Client: What surface of the putative N-acetyltransferase YsnE does my 69-residue minibinder cover?

The target sequence is: MQRTIEIRTDDLSGEATRRLIALHLAGMHDNSPSESVHALDIEALRHPSLSVWTAWIDGELAGVGALKSLDAHRGEIKSMRADDRFRGTGVGRALLRHIVEEARRRGMSSLWLETGTTEDFVPAQRLYESEGFVFCGPFEDYALDPFSVFMTRAL

The starting binder is: MSKRMRKILVKLRTYLYYLAEFAPELFDENGNMYDKPKEEIIKKLVERYKLTPKEIEELKKKQEEILNE

Backbone model:
């Protein structure tokens, strides 16, 4: 039996959503000062340039993803995280496709992202490549780092 | 060499190729990477993986091998 993935616009009011975002942040900041990281990232996600979606399976939160408007023509995919209990269920692809469609609806011409280079991020890189993203150099204020790669897709 | 070090060395190779394509300013006219970027890459990998002195020597040696290919 195939389980249905429901994508919802999310206003960050739910505890499950905030907890998943907090776990995502903890995994991203292994070597950073942690004192205000969670507050800033939640606060940043509430900014008007950010839109957040959550994926749900059988009433349980299975993933989160966001789109940041960089300008009228470019978006950045942010905060992509699947709950570990739902690995292999297609949640990441469902969220990614939803975000791509939303960017097209907004008239954006390209999407951009930063992702990790460690083994844990290989499935994410493969997902992005399978959905038309290609590697590129850093964009915006991102700097070169052995633990970051950048990808982009024309829309 | 350990399985762990093999993975780190593969990561180094992948990153150096990426830099050659997307960060040409780190290389001089002869295709040699400047010393400062080389040192920074080593430093970040050493810090992240907490490499031993022997592993650091292996990492530096491999970096020079890749850059001279």

Consultant: Mostly loops. Binder helix 1 reaches target Thr117 and the Phe135 to Gly137 stretch, while helices 1 and 2 both meet the target loop from Leu144 to Phe147. All structures and binding effects here are computed, and only experiments could confirm them. Each design is compared with the parent, meaning the best so far.

Client: What does Leu45Ala do in helix 2?

Consultant: It scores far below the parent. Leu45 rests against target Phe147, and with alanine there is no reliable model of the complex. A lone methyl group probably cannot reach that ring.

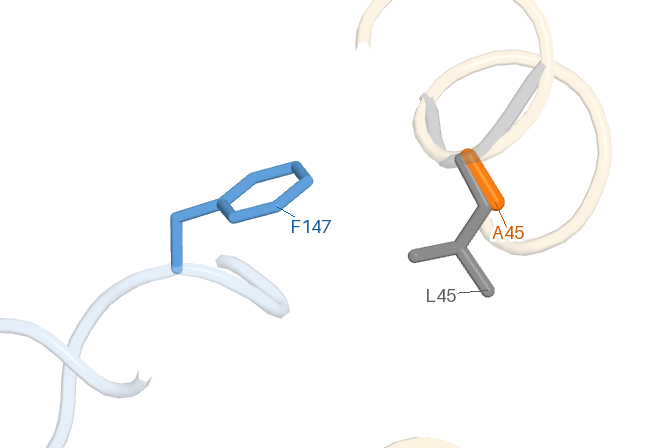
Leu45Ala overlaid on the parent's pose near target Phe147, with the old side chain gray, the new one orange and the target blue. Throughout, dashed lines are the polar contacts of just the one model drawn; the discussion ignores those that don't recur across predictions.

Client: And Tyr15Ile, in helix 1?

Consultant: That is predicted to be very damaging. Tyr15 lies against target Asp145 and Pro146 and hydrogen-bonds to the Asp145 backbone. The variant's placement is uncertain, plausibly because isoleucine offers neither ring nor hydroxyl.

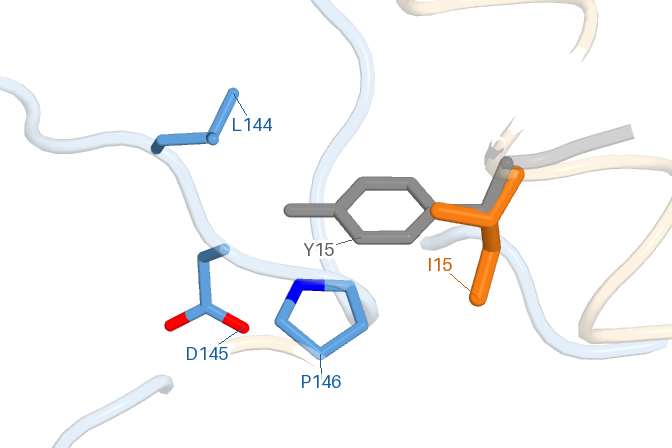
Tyr15Ile with target Leu144, Asp145 and Pro146.

Client: How does Leu45Trp fare?

Consultant: It falls far below the parent, with no dependable binding arrangement. Tryptophan may be too bulky for leucine's place beside target Phe147. Together with alanine, it suggests that size matters as well as hydrophobicity.

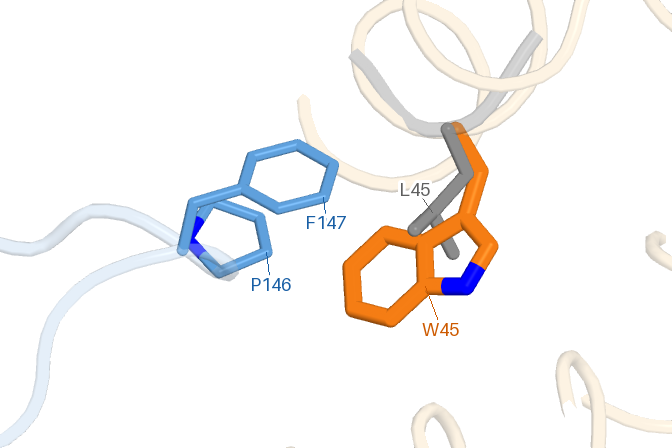
Leu45Trp overlaid on the parent's pose, with target Pro146 and Phe147.

Client: What about Lys11Arg in helix 1?

Consultant: It scores below the parent. Lys11 hydrogen-bonds to target Thr117 and leans on Phe147, whereas arginine's contacts cannot be assigned with confidence. The charge is unchanged, so its broader tip may be the difficulty.

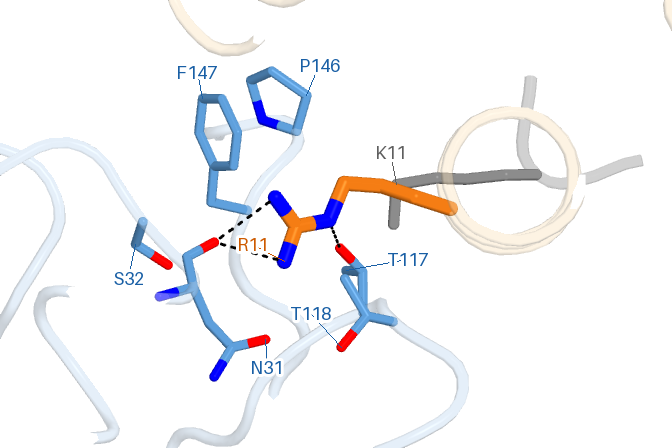
Lys11Arg with target residues including Thr117, Thr118 and Phe147.

Client: And Tyr49Ile in helix 2?

Consultant: The swap is predicted to be severely damaging. Tyr49 sits against target Phe147, and the variant finds no convincing fit. A shorter, branched side chain presumably cannot replace the contact between two aromatic residues.

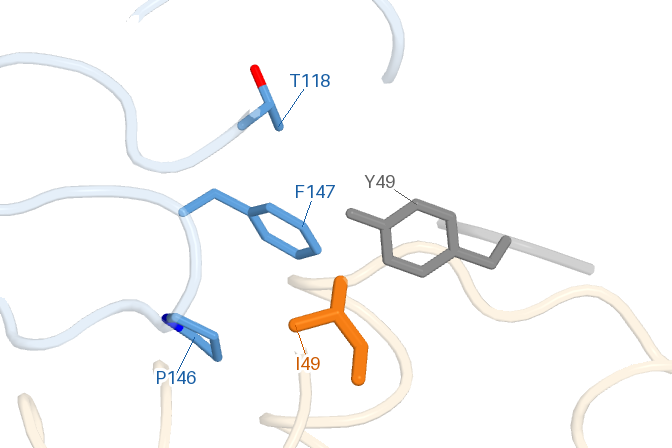
Tyr49Ile overlaid on the parent's pose, with target Thr118, Pro146 and Phe147.

Client: What happens with Phe22Asn, at the end of helix 1?

Consultant: It scores above the parent and is carried forward. Phe22 covers target Phe135, Cys136 and Gly137. Asparagine still touches the first two, and its backbone hydrogen-bonds to the backbone of Gly137. The smaller side chain may let the main chains approach more closely.

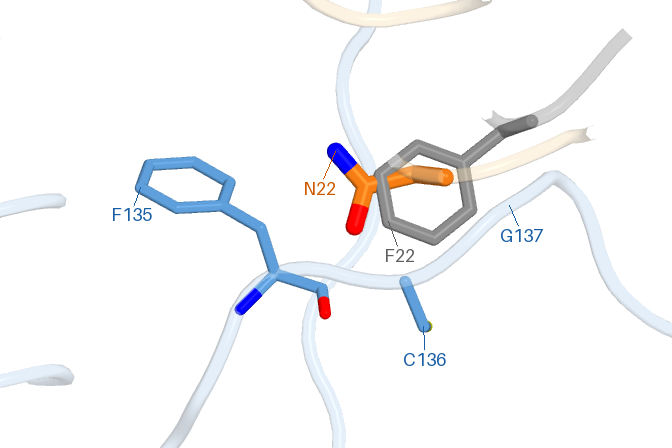
Phe22Asn with target Phe135, Cys136 and Gly137.

Client: And Arg48His in helix 2?

Consultant: This is predicted to be advantageous, and it joins the parent. Arg48 now contacts target Ser32, Pro33 and Phe147, and histidine keeps the latter two. Its compact ring may suit those cyclic side chains. Elsewhere, binder Ile41 gains contact with target Leu144, and binder Glu47 no longer sits near the like charge of target Glu35, which could also help.

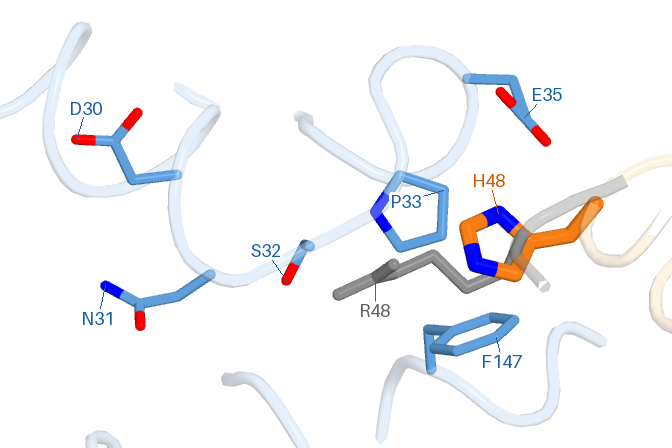
Arg48His with target residues including Ser32, Pro33, Glu35 and Phe147.

Client: How does Tyr15Met compare?

Consultant: It lands far below the parent and has no trustworthy pose. Methionine is flexible and hydrophobic, but cannot reproduce tyrosine's hydrogen bond to the target Asp145 backbone or its flat face against Pro146. Hydrophobicity alone seems insufficient here.

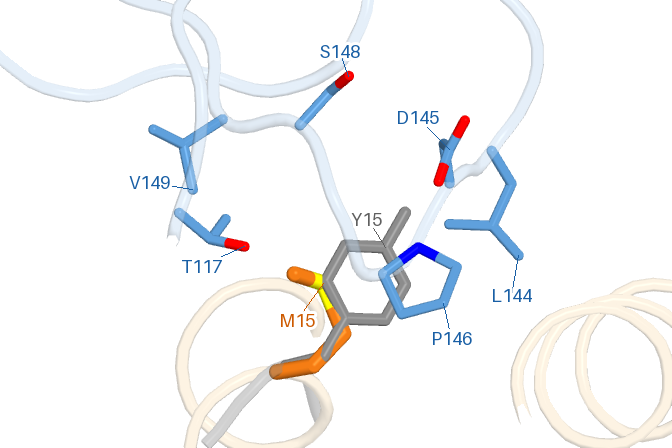
Tyr15Met with target residues including Thr117, Asp145 and Pro146.

Client: What about Lys11Gln with Thr14Ile, both in helix 1?

Consultant: The pair scores far above the parent, and both swaps stay. Lys11 hydrogen-bonds to target Thr117 and touches Pro146 and Phe147, while Gln11 keeps only the Phe147 contact. Neither residue at binder position 14 touches the target steadily, and binder Ile41 loses target Leu144. These contacts don't explain the gain. Isoleucine generally suits a helix better than threonine, but neither swap can be credited alone.

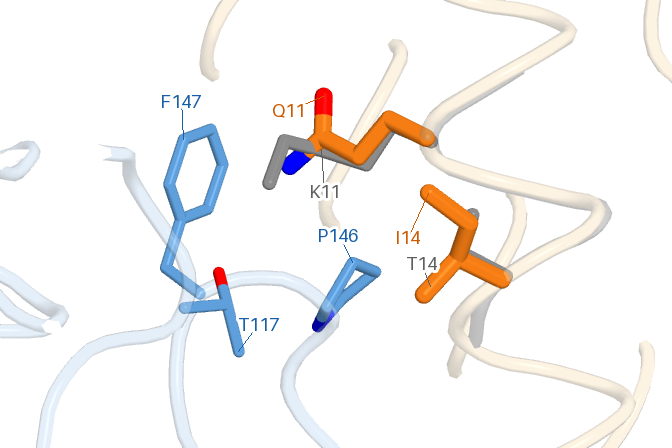
Lys11Gln and Thr14Ile with target Thr117, Pro146 and Phe147.

Client: And Leu45Gln?

Consultant: It is predicted to be very damaging. In this parent Leu45 lies against target Pro146, and the variant cannot be placed reliably. Glutamine is close to leucine in size but polar, which suggests the site needs a nonpolar surface.

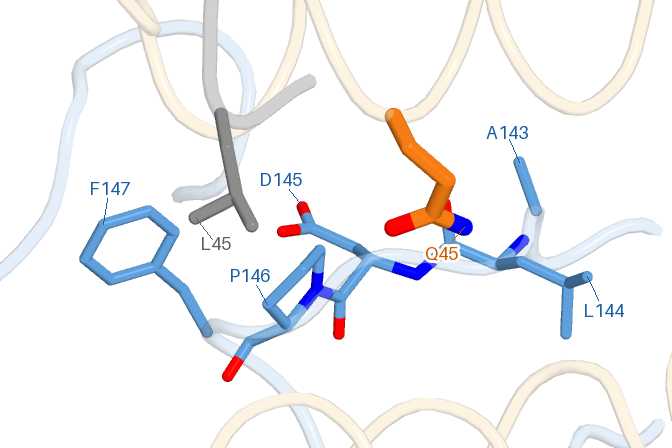
Leu45Gln overlaid on the parent's pose, with target Ala143 through Phe147.

Client: What of Ala23Lys, in the loop after helix 1, with Leu45Arg?

Consultant: That design scores far below the parent, and its binding geometry is unresolved. Ala23 only grazes target Gly137, while Leu45 meets Pro146. A charge at binder position 45 is a likely problem given the other swaps there, though the lysine may contribute.

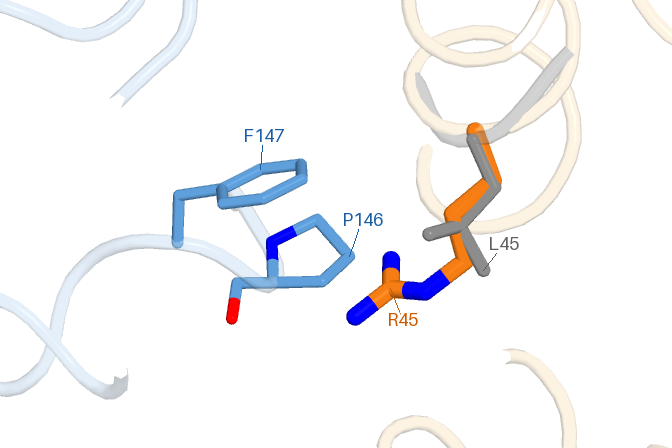
Leu45Arg overlaid on the parent's pose, with target Pro146 and Phe147.

Client: What does Tyr15Pro do?

Consultant: Heavy damage is predicted, with no credible pose. Proline removes the side chain that engages target Asp145 and Pro146. It also lacks a backbone amide hydrogen, so it may distort helix 1.

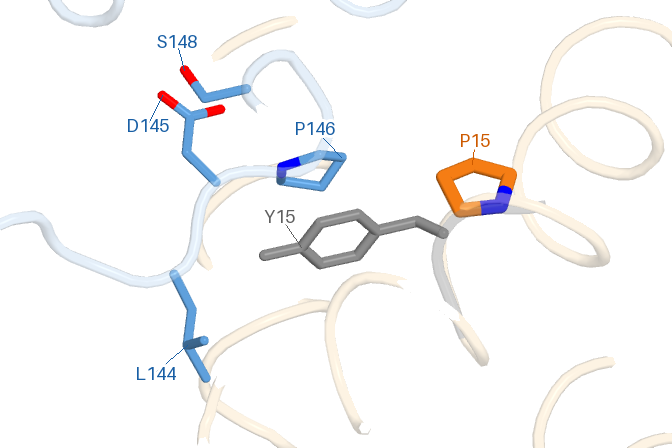
Tyr15Pro overlaid on the parent's pose, with target Leu144, Asp145, Pro146 and Ser148.

Client: And Glu40Trp with Tyr49Lys, both in helix 2?

Consultant: Together they score far below the parent. Glu40 hardly reaches target Leu144, Tyr49 rests on Phe147, and the new contacts are uncertain. Losing the aromatic ring at position 49 would fit the isoleucine result, but the tryptophan's effect cannot be separated.

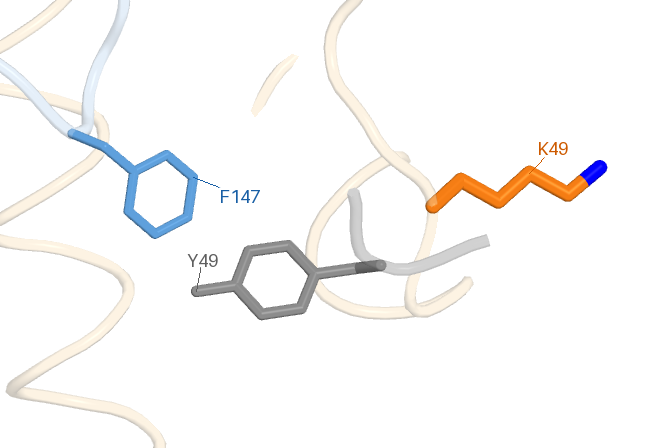
Tyr49Lys overlaid on the parent's pose, with target Phe147.

Client: How about Met1Pro, at the binder's amino terminus?

Consultant: It is predicted to be advantageous and becomes part of the parent. Neither residue makes a lasting target contact. Elsewhere, binder Asn22 gains a hydrogen bond to the target Cys136 backbone, binder Ala23 meets target Leu144, and binder Leu45 loses target Pro146. How such a remote swap would cause this is unclear.

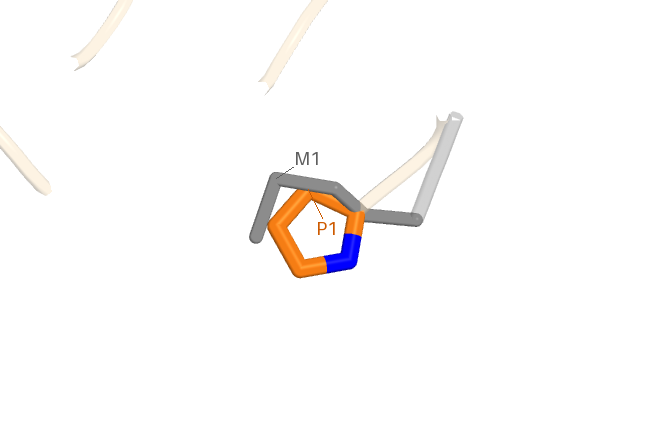
Met1Pro with the old binder overlaid on the new pose and no target residue close enough to draw.

Client: What about Gln11Ala with Ile14Arg?

Consultant: They score far below the parent. In that parent, Gln11 hydrogen-bonds to target Thr117 and the Pro146 backbone and nestles against Thr117, Thr118 and Phe147. Alanine merely brushes Thr117. Binder Ile14 also touches target Thr117, whereas arginine meets Val122 instead, and binder Val10 loses target Glu119. Losing glutamine's hydrogen bonds is a plausible cause, though either swap could matter.

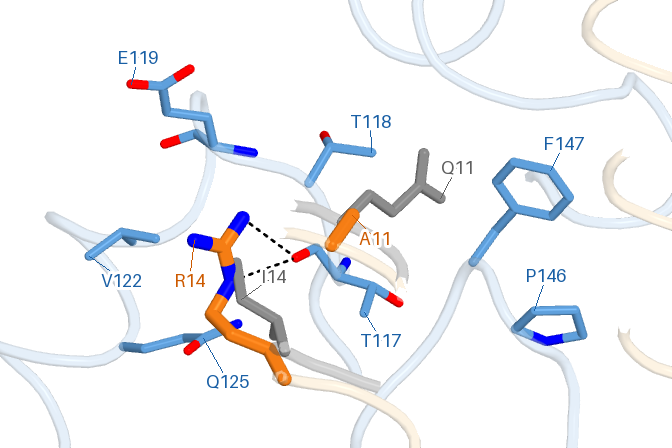
Gln11Ala and Ile14Arg with target residues including Thr117, Val122, Pro146 and Phe147.

Client: And Lys7Phe in helix 1, with Tyr49Arg?

Consultant: The combination is predicted to be strongly damaging and gives no reliable complex. Lys7 only skims target Glu119, while Tyr49 contacts Phe147. Loss of the tyrosine ring is again a suspect, although this design doesn't isolate it.

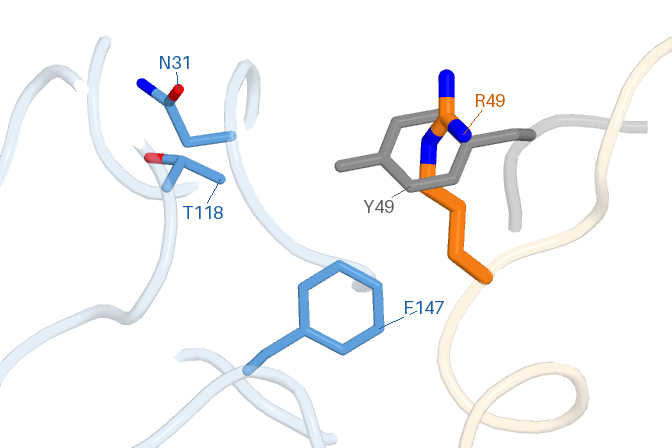
Tyr49Arg overlaid on the parent's pose, with target Asn31, Thr118 and Phe147.

Client: How does Lys44Gln in helix 2 fare?

Consultant: It scores below the parent. Both side chains touch target Pro146, so the contacts offer no clear reason. Lys44 forms a salt bridge with target Asp145 in the starting design, though not in this parent, so a looser electrostatic attraction might still help.

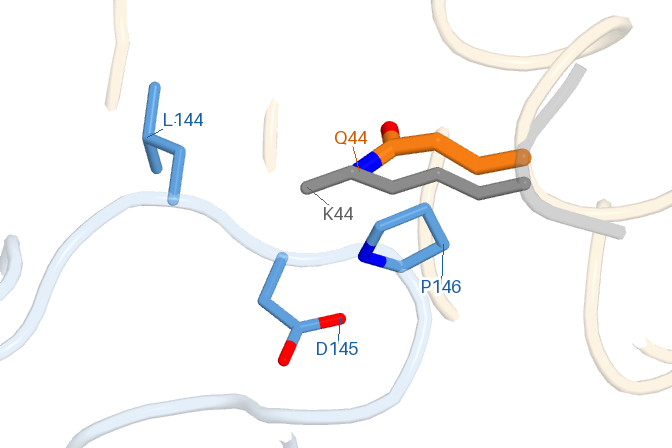
Lys44Gln with target Leu144, Asp145 and Pro146.

Client: And Leu26Ser, in the loop after helix 1?

Consultant: It is predicted to be tolerated, scoring about level with the parent, and is not kept. Leu26 rests on target Leu144, which serine scarcely reaches. That contact seems dispensable, perhaps because binder Leu19 and Ala23 also cover it.

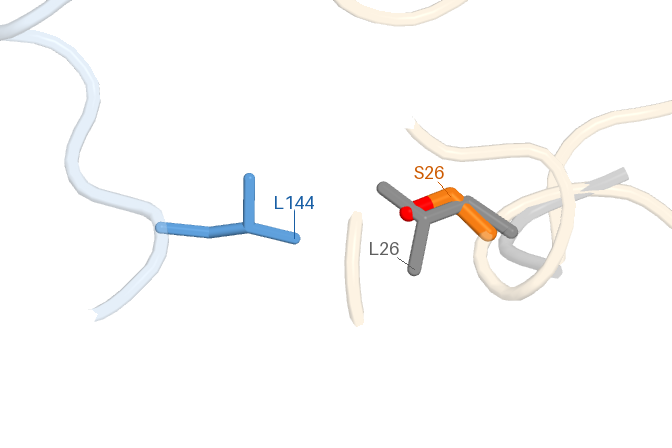
Leu26Ser with target Leu144.

Client: Which design is best overall?

Consultant: The one carrying Met1Pro, Lys11Gln, Thr14Ile, Phe22Asn and Arg48His. It scores far above the start, and its interface is confidently predicted.

Its sequence is: PSKRMRKILVQLRIYLYYLAENAPELFDENGNMYDKPKEEIIKKLVEHYKLTPKEIEELKKKQEEILNE

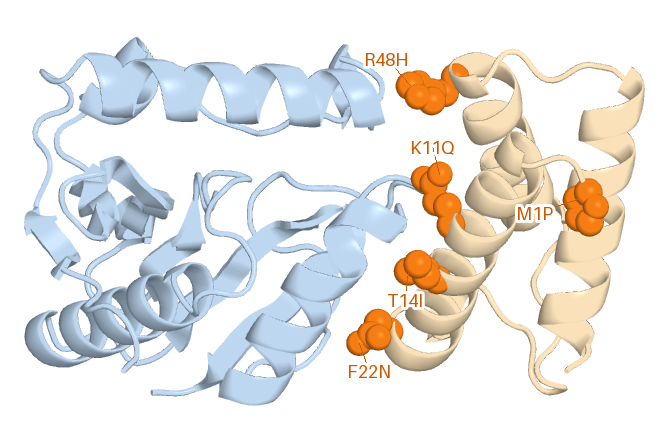
The whole final complex, with the target pale blue, the binder pale orange and side chains that differ from the start as orange spheres.

Client: So what does this target want from a binder?

Consultant: The predictions favor a close fit around target Leu144 to Phe147. On the binder, that means tyrosine at 15 for packing and a hydrogen bond to the target backbone, a medium-sized nonpolar leucine at 45, and aromatic tyrosine at 49. Histidine is preferred to arginine at 48, and lysine to glutamine at 44.

Along helix 1, they favor neutral, hydrogen-bonding Gln11 paired with nonpolar Ile14 near target Thr117, and compact Asn22 beside the target Cys136 backbone. Binder Pro1 is favored without an evident reason, and position 26 accepts serine.

They argue against shrinking, enlarging or adding polarity to Leu45, against nonaromatic replacements for Tyr15 or Tyr49, and against either arginine at 11 or the pairing of Ala11 with Arg14.